Editing a minibinder against a Bacteroidales beta-hydroxyacyl-ACP dehydratase

An arginine on one strand of the target meets an aromatic ring and two acidic side chains of the starting binder, which makes it the landmark of this site. The target is beta-hydroxyacyl-ACP dehydratase from Bacteroidales, an enzyme of fatty acid synthesis, and the binder is a 79-residue miniprotein. All the structures and binding effects described here come from computation, and none from measurement.

Target sequence: MNREQIMQVLPHRAPMLLVDSIEPQPDGSVLACYTVPEKPFFCEGHFPGNPIVPGVILCEMMAQSCCMLFADAFKENLLVYRSMDQVKFRAEVHPCDTCEIHARLVEHKGSVYMCDVNLSVEGKRCAQGRITLAAVPR

Starting binder: GPPPPVLTAFIEEDENGDPYIEALIDNPATGTTAVREVPVEPGESPKAKAREVAREFAKEYEKKHGVEVYILLSKAMQQ

A model of the two together, with the target as the first chain:
């Protein structure tokens, strides 16, 4: 899926659409890519002279990357955060970095979806966690 | 059928900043994860080492468990 196809599933738009492509994998997981802009709004003031992508933005990137895991749920519902667990930030991400995100569904129970996610740049793991989302009727 | 086991690999750094490869094979049929950590020797490319480790670990796992492993490397790792 490219950005145009992703926008048909996700309601997010610039500057908060943080995914460029999502590819399904044979095991049912997805690989997503996002290239951080040269002057991203989320690095204004974070930090002066040393722009670093905030950890909460990395979490949002990983959550948006999950959209193809639940594409049918998005037709009738909004997916909202319930929790994030086991979140670790292992390395910094900077403007112009290309993030590769791997997301897989761990458990789907009723309206609740639990996903394992990780984000890497140039093969180095920068962030990881477990995201629990809830489907809420539109 | 059940989804195949999937190998992922990452370039990591130890306490001294020395690189090593962490490869994981996640098997959804058994609910298990096998892990292999291999140092990157001086003069070796970490990305090339990651590809080598992935092939070797996947082949050994396939032989031991009688299953095929899907190798899932990032695009950056394949360059």
């Amino acid at each position: 899926m490219n950005r145009e196809q992703i926008m048909q599933v996700l309601p997010h738009r610039a500057p908060m659409l943080l995914v460029d492509s999502i590819e399904p994998q044979p095991d049912g997981s997805v690989l997503a890519c996002y290239t951080v802009p040269e002057k991203p709004f989320f690095c204004e003031g974070h930090f002066p002279g040393n722009p670093i992508v905030p950890g909460v933005i990395l979490c949002e990137m990983m959550a948006q990357s999950c959209c193809m895991l639940f594409a049918d749920a998005f037709k009738e519902n909004l997916l909202v955060y319930r929790s994030m667990d086991q979140v670790k930030f292992r390395a910094e991400v900077h403007p112009c970095d290309t993030c590769e995100i791997h997301a897989r569904l761990v458990e789907h129970k009723g309206s609740v979806y639990m996903c394992d996610v990780n984000l890497s740049v140039e093969g180095k793991r920068c962030a990881q966690g477990r995201i629990t989302l809830a489907a809420v009727p539109r | 059928g059940p989804p195949p086991p999937v190998l992922t690999a990452f370039i990591e750094e130890d306490e001294n900043g020395d690189p090593y490869i962490e490869a994981l094979i996640d098997n959804p049929a058994t609910g298990t994860t096998a892990v292999r950590e291999v140092p990157v020797e001086p003069g070796e490319s970490p990305k090339a080492k990651a590809r080598e480790v992935a092939r070797e670990f996947a082949k050994e796992y396939e032989k031991k468990h009688g299953v095929e492993v899907y190798i899932l490397l990032s695009k950056a790792m394949q360059q």

The arginine is the target's R125, and its partners on the binder are F10, E12 and E22. The binder's first strand runs alongside the target's G123 to R125, while a loop near its C-terminus reaches the target's Q25, E100 and E122. Each mutant is built on the baseline, meaning the best design so far, and compared with it.

1. With F10L, the binder is predicted to hold the target more loosely. F10, on the binder's first strand, packs against the target's N118 and R125. With leucine there, the model finds no reliable pose, so the new contacts are unknown. A flat ring can lie against an arginine's guanidinium group, and a shorter, branched side chain probably makes a poor substitute.

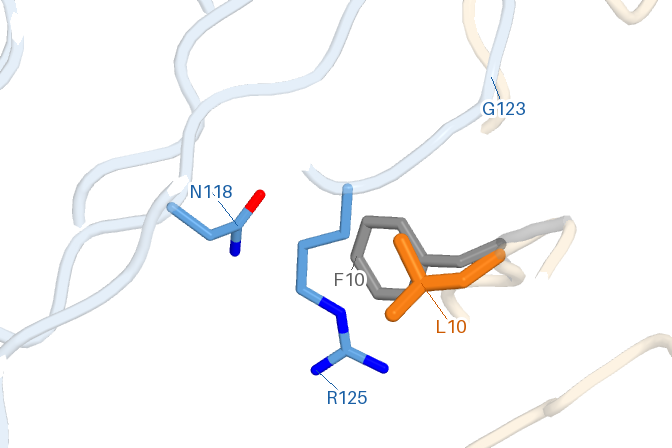
F10L laid onto the baseline's pose near the target's N118, G123 and R125, with the old side chain gray, the new one orange and target residues blue. The close-ups each come from a single predicted structure, whose polar contacts are dashed; only those that persist from model to model count as bonds in the text.

2. In this model, F10M appears to leave the binder worse at binding the target. Methionine is longer and more flexible than leucine, yet this mutant cannot be placed with confidence either. The packing against the target's N118 and R125 seems to need more than hydrophobic bulk.

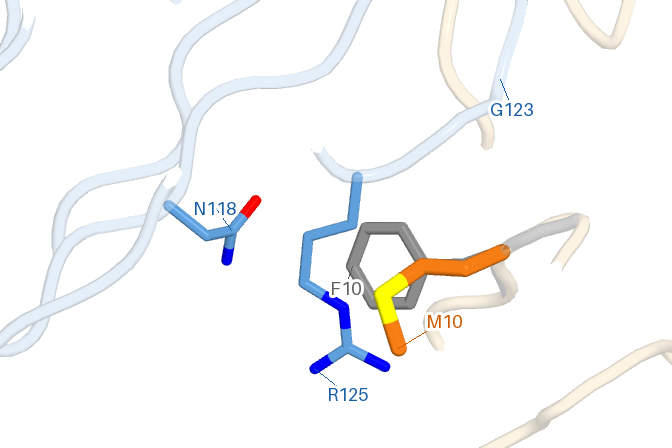
F10M laid onto the baseline's pose, with the target's N118, G123 and R125.

3. The F10Y mutant gains predicted affinity. Tyrosine keeps the ring against the target's N118 and R125 and also reaches its S120. Next door, the binder's I11 picks up packing on the target's K124 and a backbone hydrogen bond with R125. The added hydroxyl plausibly suits these polar surroundings and helps seat the strand. F10Y enters the baseline.

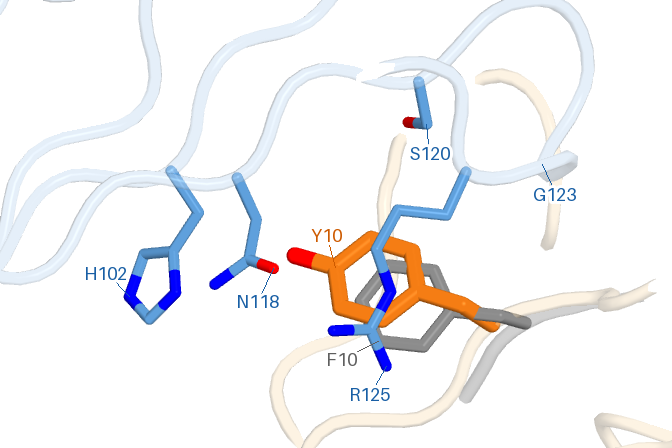
F10Y among the target's H102, N118, S120, G123 and R125.

4. Next comes Q79Y, and the result is predicted to be a far looser binder than the baseline. Q79 is the binder's last residue and has no steady contact with the target, yet the tyrosine mutant has no dependable pose. The contacts do not explain this loss.

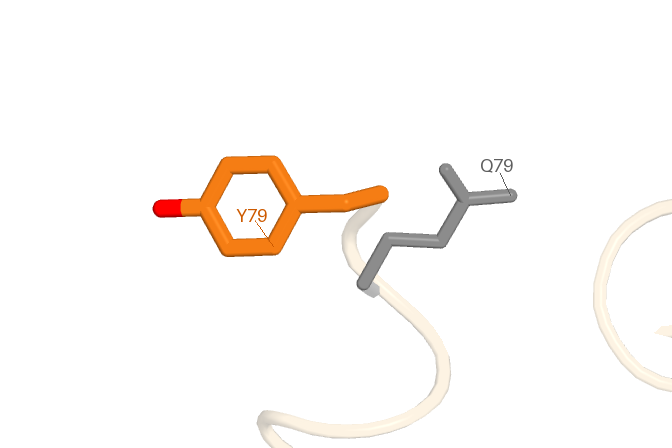
Q79Y, with no target residue close enough to be drawn.

5. With V6L+K47E, the binder is predicted to hold the target more tightly. On the first strand, L6 packs on the target's D27 as valine did. On the helix, K47 forms a salt bridge with the target's E122, whereas E47 only grazes it. The binder's P3, P4 and T8 gain packing on the target's D27, P26 and H102 respectively, while its S74 and A76 lose their contacts with the target's E100. A better-seated N-terminus may outweigh those losses, but neither edit is tested alone, so neither can take the credit. Both are carried forward.

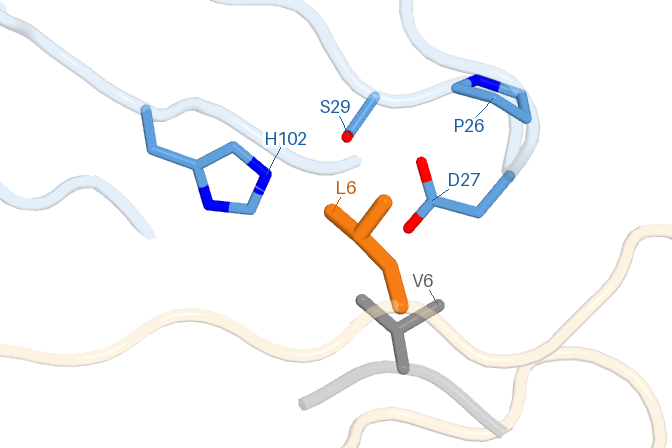
V6L beside the target's P26, D27, S29 and H102.

6. In this model, Y10F appears to leave the binder much worse at binding. The ring still packs on the target's N118 and R125 but no longer reaches S120. The binder's T8 also loses the target's H102, and its I11 loses both the packing on G123 and the backbone hydrogen bond with R125. The hydroxyl thus seems to steady the strand well beyond its own position.

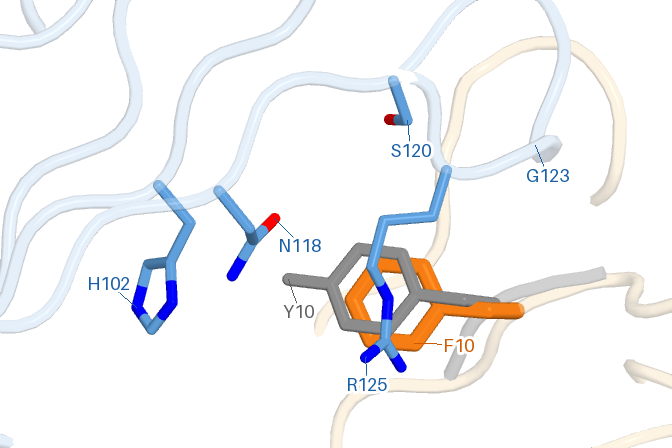
Y10F with the target's H102, N118, S120, G123 and R125.

7. The S74N mutant loses much of its predicted affinity. S74, in the binder's C-terminal loop, only brushes the target's E100, E122 and G123, and the asparagine mutant yields no trustworthy pose. A larger side chain might crowd this spot or reshape the loop, though such light contacts cannot settle the cause.

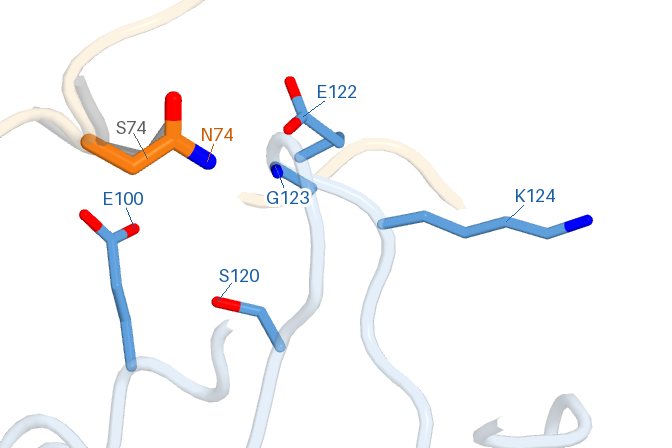
S74N laid onto the baseline's pose, near the target's E100, E122 and G123.

8. The edit is now L72V, and it gives what is predicted to be a far looser binder than the baseline. L72, in the same loop, packs on the target's Q25. With valine, the binding position becomes uncertain. Valine is a carbon shorter and branches closer to the backbone, so it may fail to span the gap to the target.

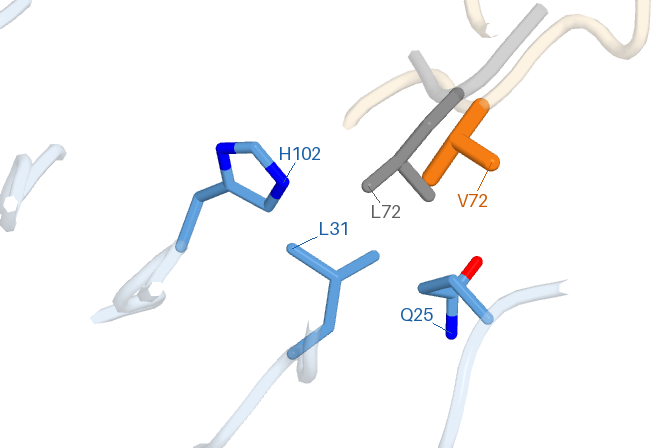
L72V facing the target's Q25, L31 and H102.

9. With Y10L, the binder is predicted to hold the target far more loosely. Y10 rests on the target's N118, S120 and R125, and leucine, which has neither ring nor hydroxyl, again leaves the model unsure of the pose. Together with the first two mutants, this suggests that the position needs an aromatic face.

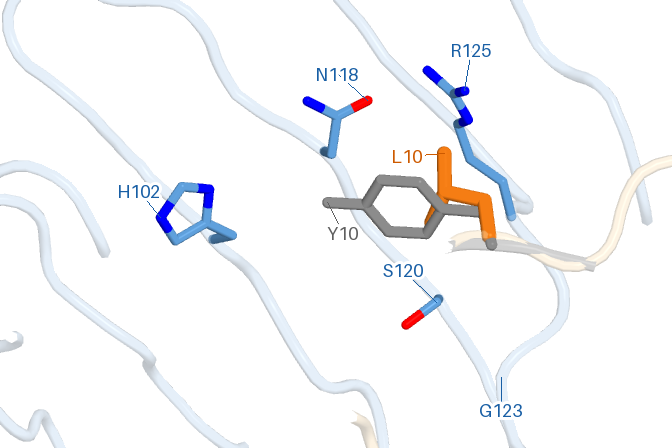
Y10L laid onto the baseline's pose, near the target's N118, S120 and R125.

10. In this model, E12K appears to leave the binder much worse at binding. E12, on the first strand, packs against the target's R90 and R125 and forms salt bridges with both. The lysine mutant has no convincing pose. The likely cause is electrostatic, since the edit puts a positive charge beside two arginines where a negative one used to attract them.

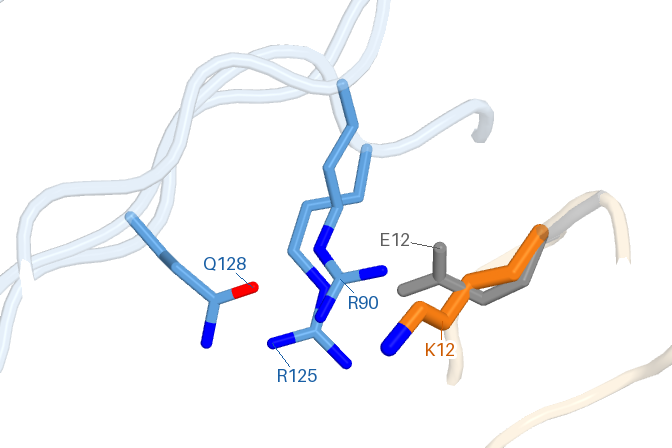
E12K laid onto the baseline's pose, with the target's R90, R125 and Q128.

11. The T8D mutant suffers a large loss of predicted affinity. T8, also on the first strand, packs on the target's H102, and with aspartate the complex cannot be modelled reliably. Threonine favors strands and offers a methyl group for packing. Aspartate does neither and is costly to shield from water, any of which could contribute.

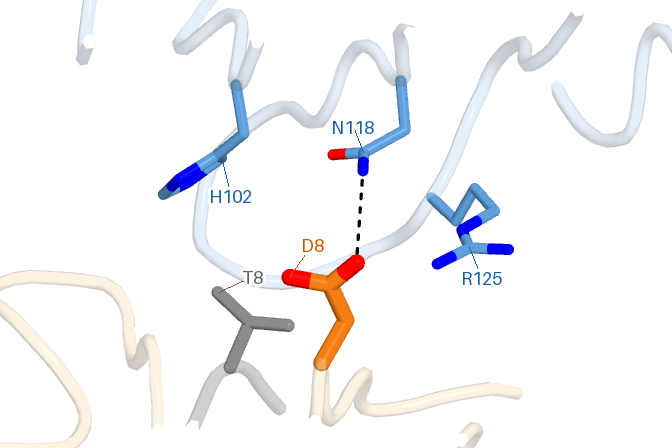
T8D near the target's H102, N118 and R125.

12. Under test is D26S, which is predicted to bind about as tightly as the baseline. D26, on the binder's second strand, packs on the target's R104 and forms a salt bridge with it. Serine keeps the packing and gives up the bridge. That charge pair apparently adds little, perhaps because water competes for both partners. The baseline keeps D26.

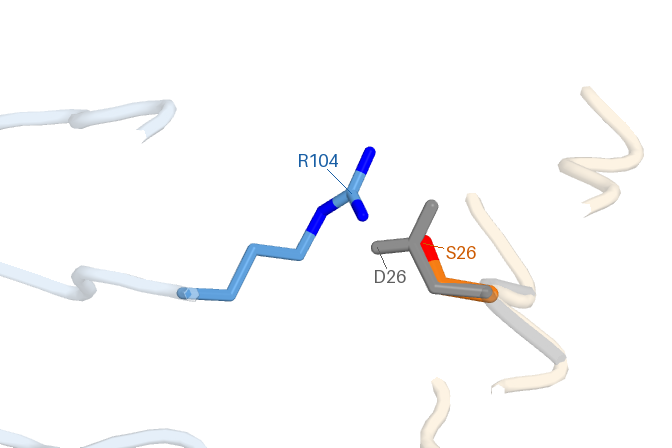
D26S next to the target's R104.

13. With A76G, the binder is predicted to hold the target far more loosely. A76, in the C-terminal loop, packs on the target's E122, and the glycine mutant has no well-defined pose. Removing the methyl group takes away a packing surface and frees the backbone, so the loop may become harder to hold in place.

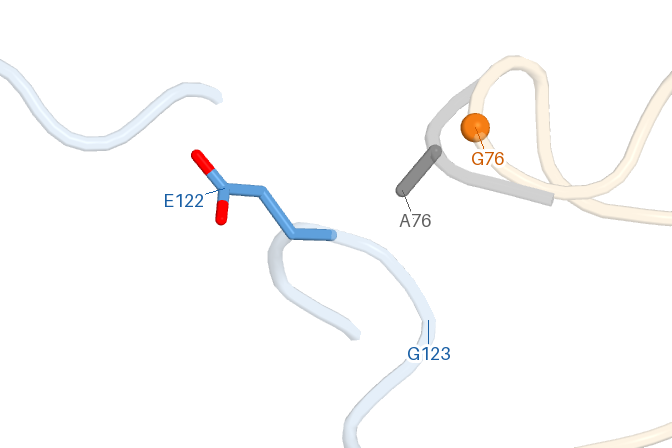
A76G beside the target's E122 and G123.

14. In this model, I11L+T33A appears to leave the binder much worse at binding. The binder's I11 packs on the target's G123 and makes backbone hydrogen bonds with G123 and R125, while T33, on the third strand, hardly meets the target's R104. No reliable pose emerges for the mutant. Leucine can make the same backbone bonds but favors strands less than isoleucine does, which makes I11L a natural suspect. T33A could also disturb the binder's own sheet, however, and the two edits are never separated.

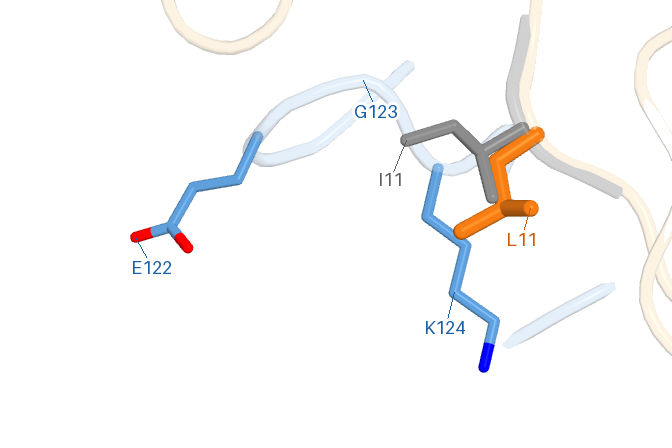
I11L near the target's E122, G123 and K124.

15. The E12D mutant gains predicted affinity. Like glutamate, aspartate packs on the target's R90 and R125 and forms salt bridges with both, so the contacts alone do not account for the gain. The shorter side chain may present the same charge with less flexibility to lose on binding. E12D joins the baseline.

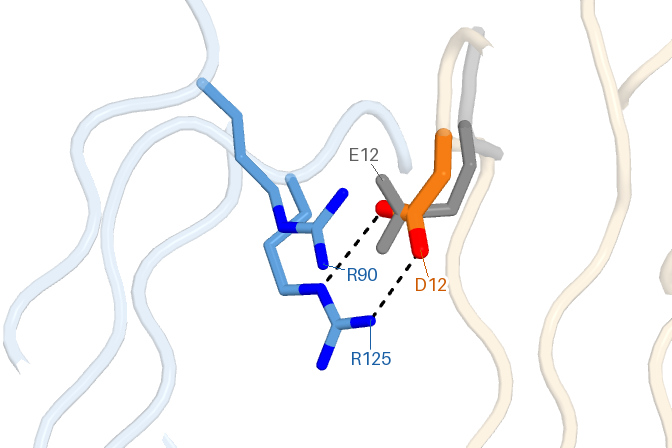
E12D with the target's R90 and R125.

16. Y10F is evaluated on this baseline, and the result is predicted to be a looser binder. Phenylalanine again keeps the target's N118 and R125 and misses S120, and this time the binder's L6 loses its packing on the target's H102. The penalty is milder than in mutant 6, but the hydroxyl appears useful with either acid at position 12. Y10 stays.

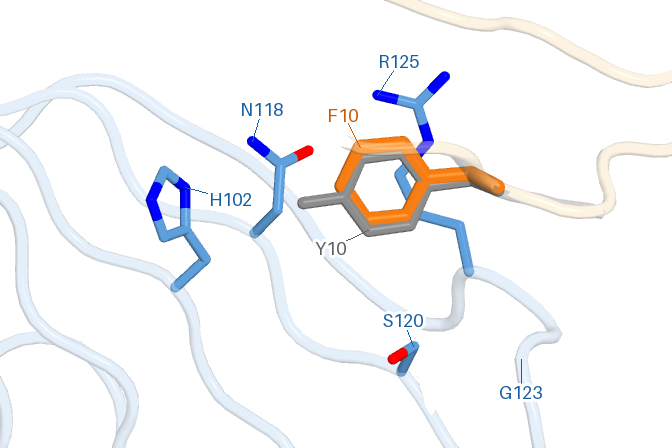
Y10F among the target's H102, N118, S120, G123 and R125.

The best design overall is mutant 15, which carries V6L+F10Y+E12D+K47E. It is predicted to bind far better than the starting binder, and its interface is modelled with confidence.

Final binder: GPPPPLLTAYIDEDENGDPYIEALIDNPATGTTAVREVPVEPGESPEAKAREVAREFAKEYEKKHGVEVYILLSKAMQQ

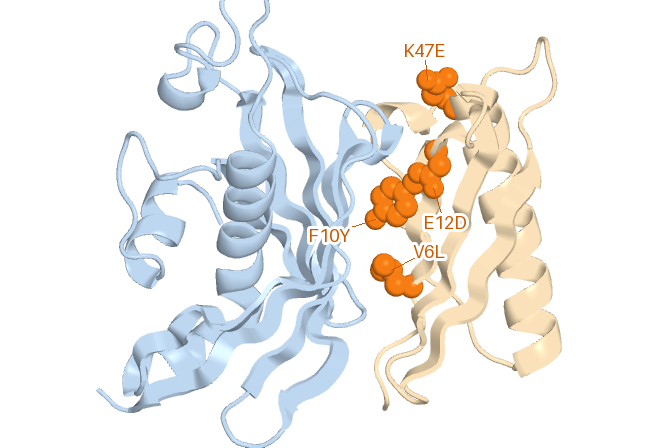
The whole final complex, with the target pale blue, the binder pale orange and the side chains that differ from the start as orange spheres.

The predictions favor a binder whose first strand pairs with the target's G123 and R125 through the backbone of I11, with a ring on one side and an acid on the other. Binder position 10 does best with tyrosine, which covers the target's N118, S120 and R125; phenylalanine comes second, and leucine and methionine fare poorly. Position 12 needs a negative charge for the target's R90 and R125, preferably aspartate, and lysine is to be avoided. The binder's E13 and E22 add salt bridges to the target's K124 and R125, though neither is tested.

Around that core, the predictions favor threonine over aspartate at position 8, against the target's H102, and support L6 and E47 only as a pair. In the binder's C-terminal loop, they favor leucine at 72 for the target's Q25 and L31, a small serine at 74, and alanine at 76 for the target's E122. They argue against L72V, S74N, A76G, Q79Y and the combination I11L+T33A. Position 26 is more forgiving, since serine there gives up the salt bridge to the target's R104 at little predicted cost.